Student: How does a binder meet a surface where greasy side chains and exposed backbone sit among charges of both signs? That is the problem at this site on a Penicillium cyanovirin-N domain-containing protein.

The target, possibly a single domain, is: MPRDKYSSLEHGKMGFHKSSMGIRLKDQHILTAYCKRPSGEAVYSELDLNNFLGTRKGDFAWGNRDFMKQARNIDFKLEGPENEPVLHADLDDGEGHMKQRQVNLGSCIMNEDGNLSFMQCF

The starting minibinder is: MSESERRRLERRLRELQKNYAGLSDLLEELQEEAKEAENPSQEIKDMIEVAKTMARIKEQIQEIEDQL

The predicted pose of the binder on its target:
């Protein structure tokens, strides 16, 4: 890999959204999609974000868990010219202040042969 | 064909049928979204991709049914 530690790990790796259809957030914490396989078919897949996404000091943190415990007003949208899968929420900063935050789910979630999977991107 | 191979094919068939039905529901949802959108170009693009995928799944279903 010719890139630095984290940028180079994203070289040649594309987020799940580029090969998935019907991307939704079920029950505010379960990412769902029909993920394409190289054969051209698609497989329904679910991934519980609470298992690998949490919060740290009022911001989203990959590799942590249970982000919902600190989150309110959870909303999910495909945004921007690349239809990026962005999760929005108000997060508690630990001092009683709720701050608007967002995280691009495509940065660390991949489509592996029809399965949504968390790939440690750092 | 062995019993284990038949069971594997039957499980795959059920999975494909479930995914086909789910994509059919998604296609209907996208059709409704396209009717309501002022600029439905993304919805139409998504519908085309879903339809292509459904056609591919239908081919795979037929291939398995021919073996069973």

Tutor: It lays two helices across the target's strands and loops. All structures and outcomes here are computed predictions, plausible but unconfirmed by measurement.

Student: The first trial changes the binder's glutamate 29 to aspartate and glutamate 49 to serine. What happens?

Tutor: Glu29, on the first helix, pairs with target Arg24, while Glu49, on the second, lies against target Met21 and pairs with Lys36. The variant is far inferior by the score. Asp29 keeps its salt bridge, but Ser49 hardly reaches either partner, making it the likelier culprit.

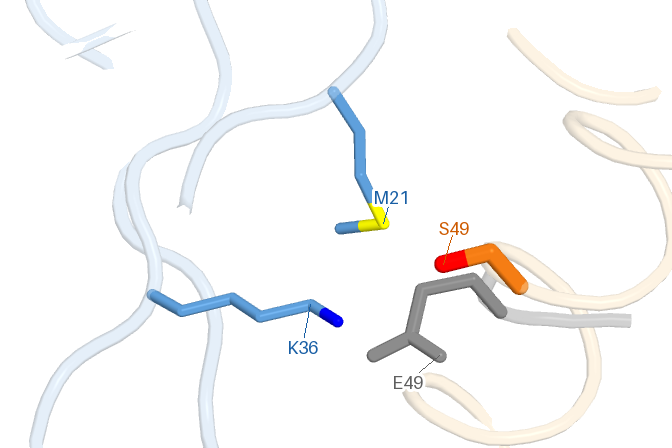
Glutamate 49 to serine near target Met21 and Lys36, with the old side chain gray, the new orange and target residues blue. Dashes in these pictures mark polar contacts in a single prediction; a bond that most other predictions lack is treated as absent in the text.

Student: What about leucine 16 to methionine with asparagine 19 to tyrosine?

Tutor: On the first helix, Leu16 grazes target Glu41, and Asn19 touches target Val43 and hydrogen-bonds to the backbone of Ala42 and Tyr44. Predicted binding is much weaker. The binder shifts, Met16 finds no steady partner, and Tyr19 keeps only the Ala42 bond. The ring may be too bulky here.

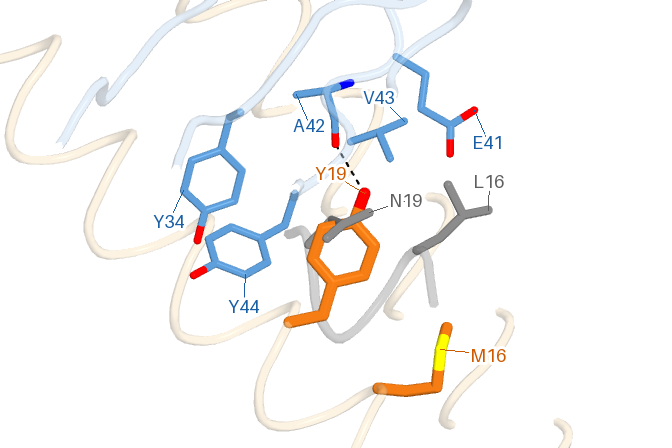
Asparagine 19 to tyrosine and leucine 16 to methionine near target Glu41, Ala42 and Tyr44.

Student: And glutamate 15 to serine with glutamate 49 to tyrosine?

Tutor: Glu15, on the first helix, brushes target Val43, and Glu49 meets target Met21 and Lys36. These replacements are predicted to diminish binding greatly. The binder cannot be placed reliably, so blaming the lost charge at 49 is only a guess.

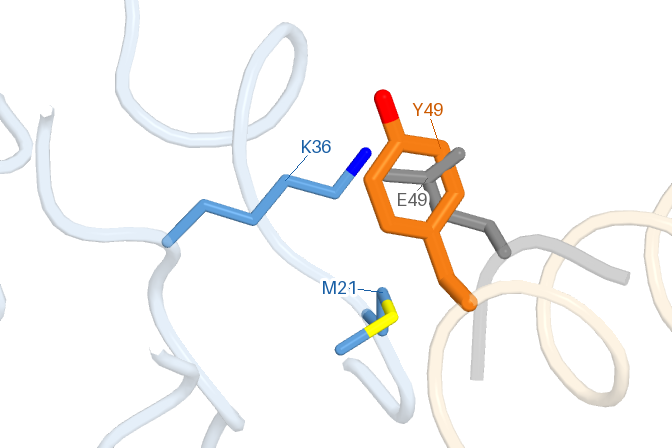
Glutamate 49 to tyrosine near target Met21 and Lys36.

Student: What does asparagine 19 to serine do?

Tutor: Asn19 bonds to the target backbone at Ala42 and Tyr44. The modelled interaction gets stronger, and this becomes the running best. Ser19 keeps the Ala42 bond and rests against target Glu41. Binder Glu15 now pairs with target Arg37 and binder Leu23 reaches Ala42, though binder Thr53 and Arg56 lose contacts. A smaller residue may let the first helix settle better.

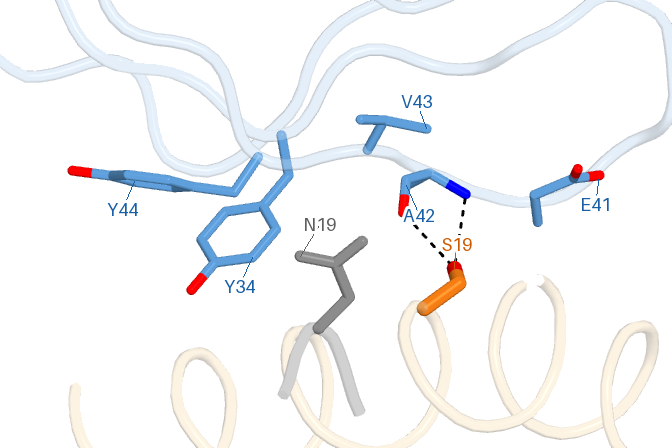
Asparagine 19 to serine near target Glu41, Ala42 and Tyr44.

Student: With Ser19 carried forward, how about leucine 16 to arginine and glycine 22 to phenylalanine?

Tutor: Leu16 now leans on target Glu41, and the backbone of binder Gly22 bonds to target Tyr34. Predicted binding is far weaker. Arg16 pairs with Glu41 and Phe22 touches Tyr34, but the backbone bond disappears, as does binder Arg12's salt bridge to Glu41. The new contacts may displace more useful ones.

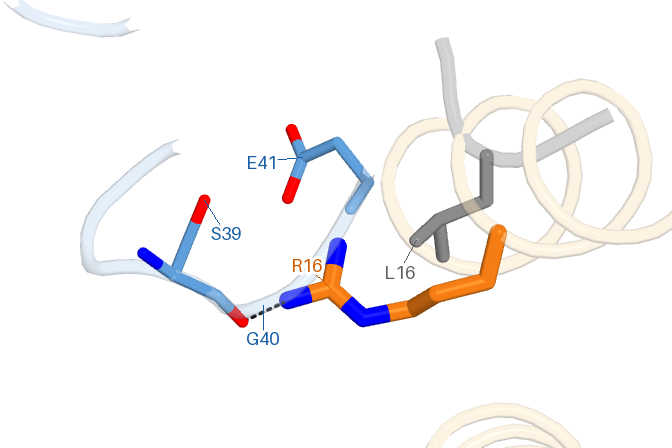
Leucine 16 to arginine near target Ser39, Gly40 and Glu41.

Student: And serine 19 to proline?

Tutor: Ser19 touches target Glu41 and bonds to Ala42. The modelled interaction gets much weaker, with no dependable placement. Proline lacks both the hydroxyl and a backbone amide hydrogen, and probably distorts the helix.

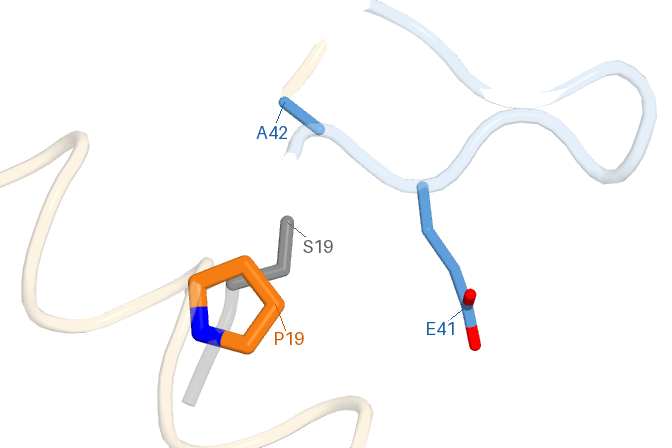
Serine 19 to proline near target Glu41 and Ala42.

Student: What follows from glutamate 29 to glutamine?

Tutor: Glu29 forms a salt bridge with target Arg24. Predicted binding is essentially unchanged, and the running best keeps glutamate. Gln29 only skims Arg24, so this bridge seems dispensable, perhaps because binder Glu33 also pairs with that arginine.

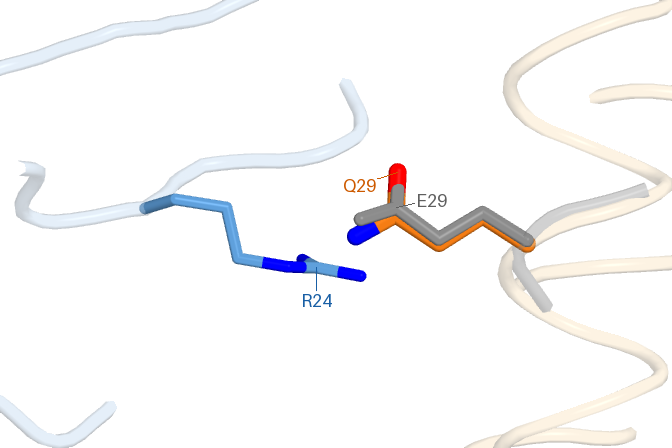
Glutamate 29 to glutamine near target Arg24.

Student: How about glutamate 29 to tyrosine with threonine 53 to isoleucine?

Tutor: Glu29 pairs with target Arg24, and Thr53, on the second helix, sits against target Met21. The result is far inferior by the score. No trustworthy arrangement emerges, so contacts cannot show which replacement is responsible.

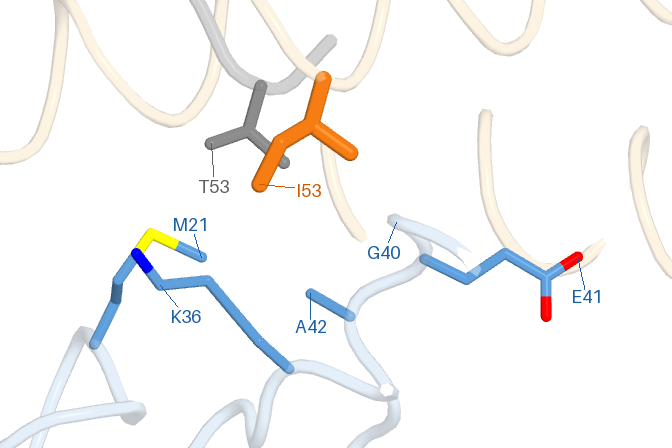
Threonine 53 to isoleucine near target Met21, Lys36 and Ala42.

Student: And glutamate 49 to leucine with valine 50 to methionine?

Tutor: Both old residues touch target Met21, and Glu49 also pairs with target Lys36. This is predicted to diminish binding sharply. Both new residues still touch Met21, but the salt bridge is gone, binder Gly22 loses target Tyr34, and binder Leu26 leaves Met21. Lost charge, added bulk or both could be responsible.

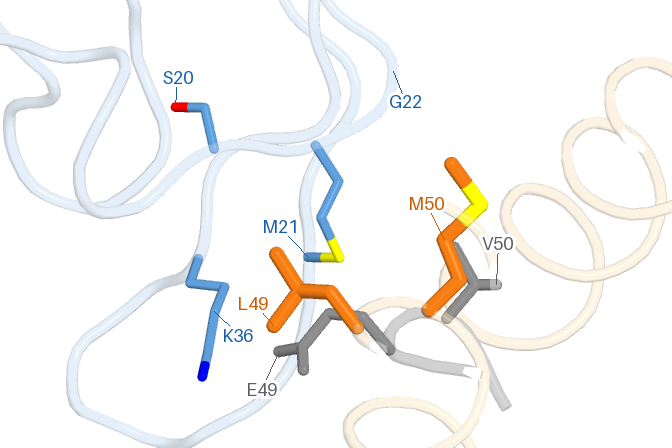
Glutamate 49 to leucine and valine 50 to methionine near target Met21 and Lys36.

Student: What about leucine 23 to tryptophan?

Tutor: Leu23, on the first helix, nestles among target Met21, Tyr34 and Ala42. Predicted binding is much weaker, and the binder's position becomes uncertain. The indole probably overfills a space that suits leucine.

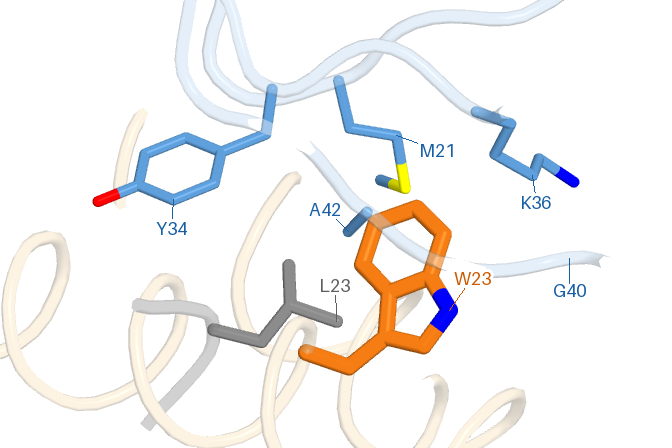
Leucine 23 to tryptophan near target Met21, Tyr34 and Ala42.

Student: And leucine 26 to tryptophan with glutamate 49 to isoleucine?

Tutor: Leu26 covers target Met21, Gly22 and Tyr34, while Glu49 meets target Met21 and Lys36. The modelled interaction gets far weaker, leaving no reliable contacts to inspect. Crowding at 26 and lost charge at 49 are both plausible causes.

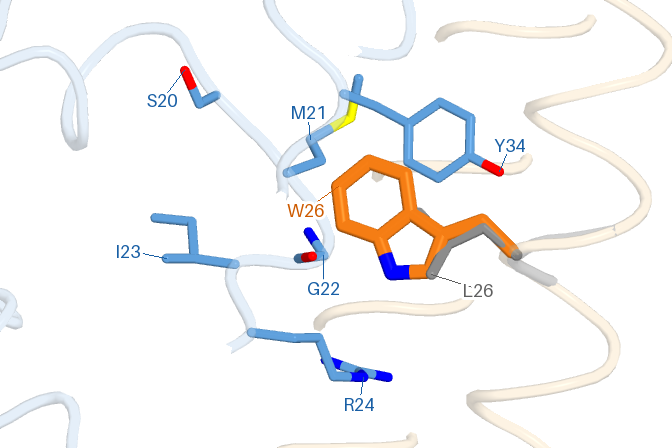
Leucine 26 to tryptophan, laid onto the earlier design's pose, near target Met21, Gly22 and Tyr34.

Student: What does arginine 12 to valine do?

Tutor: Arg12, on the first helix, pairs with target Glu41 but lies near the similarly charged target Arg37. The variant is far inferior by the score. Valine makes no lasting contact, suggesting that the salt bridge outweighs the repulsion.

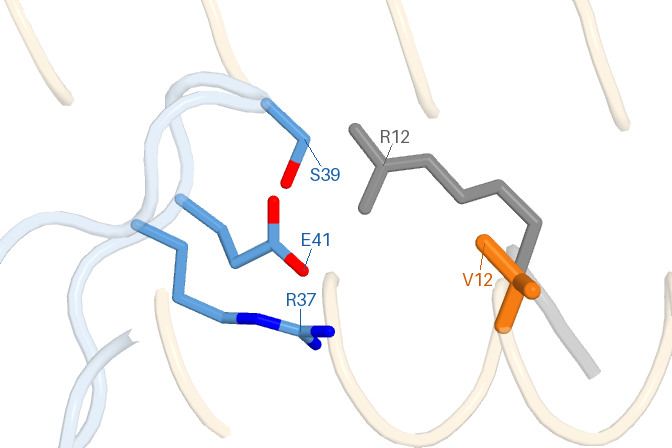
Arginine 12 to valine near target Arg37, Ser39 and Glu41.

Student: How about leucine 23 to tyrosine with glutamate 29 to tryptophan?

Tutor: Leu23 touches target Met21, Tyr34 and Ala42, and Glu29 pairs with target Arg24. Predicted binding is much weaker. The binder sits differently, with Tyr23 touching Tyr34 and bonding to the Ala42 backbone, and Trp29 lying on Met21. The original arrangement may not accommodate these rings.

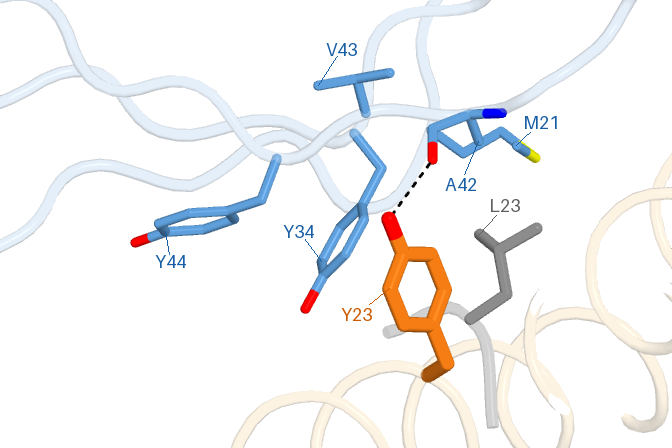
Leucine 23 to tyrosine near target Met21, Tyr34 and Ala42.

Student: And glutamine 42 to phenylalanine with isoleucine 57 to valine?

Tutor: On the binder's second helix, Gln42 grazes target Asn83 and Ile57 rests on target Glu41. The pair is predicted to boost binding, and both enter the running best. Phe42 lies against target Leu78 and Asn83, Val57 still touches Glu41, and binder Asp46 gains a hydrogen bond to the backbone of target Gly22. The ring plausibly extends the nonpolar interface, but neither replacement is tested alone.

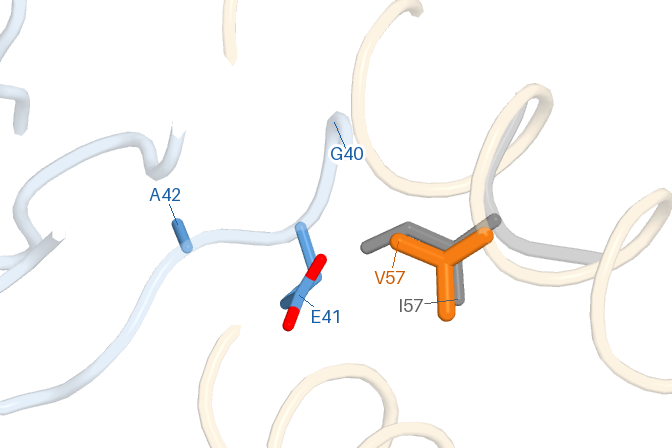
Isoleucine 57 to valine near target Gly40, Glu41 and Ala42.

Student: What about arginine 12 to asparagine with leucine 16 to valine?

Tutor: Arg12 pairs with target Glu41 and now bonds to target Ser39, while Leu16 leans on Glu41. The modelled interaction gets much weaker. Neither new residue holds a steady contact, probably because both are too short.

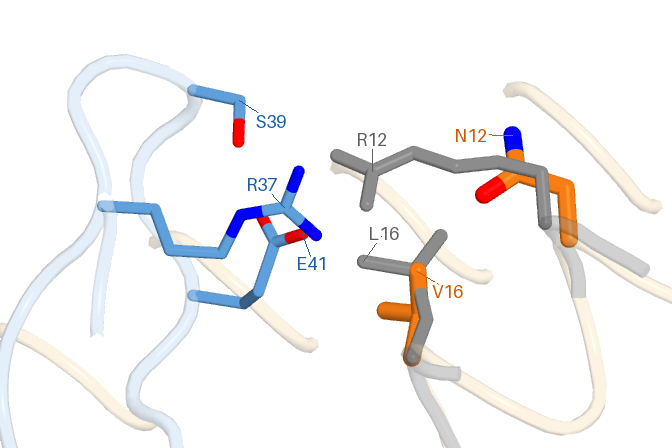
Arginine 12 to asparagine and leucine 16 to valine near target Arg37, Ser39 and Glu41.

Student: And glutamine 60 to methionine?

Tutor: Gln60, on the second helix, hydrogen-bonds to the backbone of target Ser39. Predicted binding is weaker. Methionine touches Ser39 without that bond, so this loop appears to prefer a polar partner.

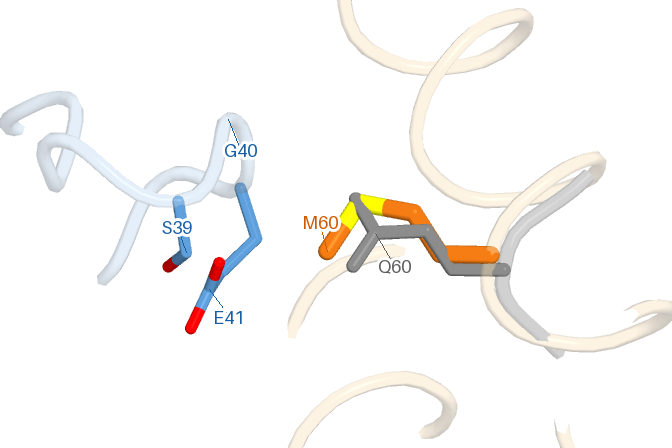
Glutamine 60 to methionine near target Ser39, Gly40 and Glu41.

Student: Which design is best overall?

Tutor: The one carrying asparagine 19 to serine, glutamine 42 to phenylalanine and isoleucine 57 to valine. It is far superior to the start by the score, and its interface is predicted with confidence.

Its sequence is: MSESERRRLERRLRELQKSYAGLSDLLEELQEEAKEAENPSFEIKDMIEVAKTMARVKEQIQEIEDQL

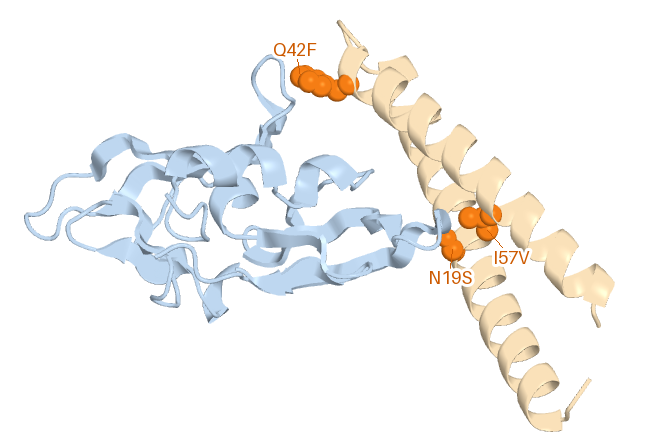
The final complex, with the target pale blue, the binder pale orange and side chains that differ from the start as orange spheres.

Student: So what does this target want from a binder?

Tutor: The predictions favor a compact core around target Met21 and Tyr34, supplied by binder Gly22, Leu23, Leu26, Val50 and Thr53, with a small hydrogen-bonding serine at 19 facing the backbone of target Ala42. They also favor binder Phe42 against target Leu78 and Asn83, at least alongside Val57.

Around that core they favor long polar side chains: binder Arg12 for target Glu41, Gln60 for target Ser39, and probably Glu49 for target Lys36, although Glu49 is never replaced alone. Binder position 29 accepts glutamate or glutamine. The predictions argue against proline at 19, tryptophan at 23 and short neutral residues at 12. Less certainly, because they come in paired replacements, aromatic rings at binder positions 19, 22, 26 and 29, and tyrosine at 23, are also best avoided.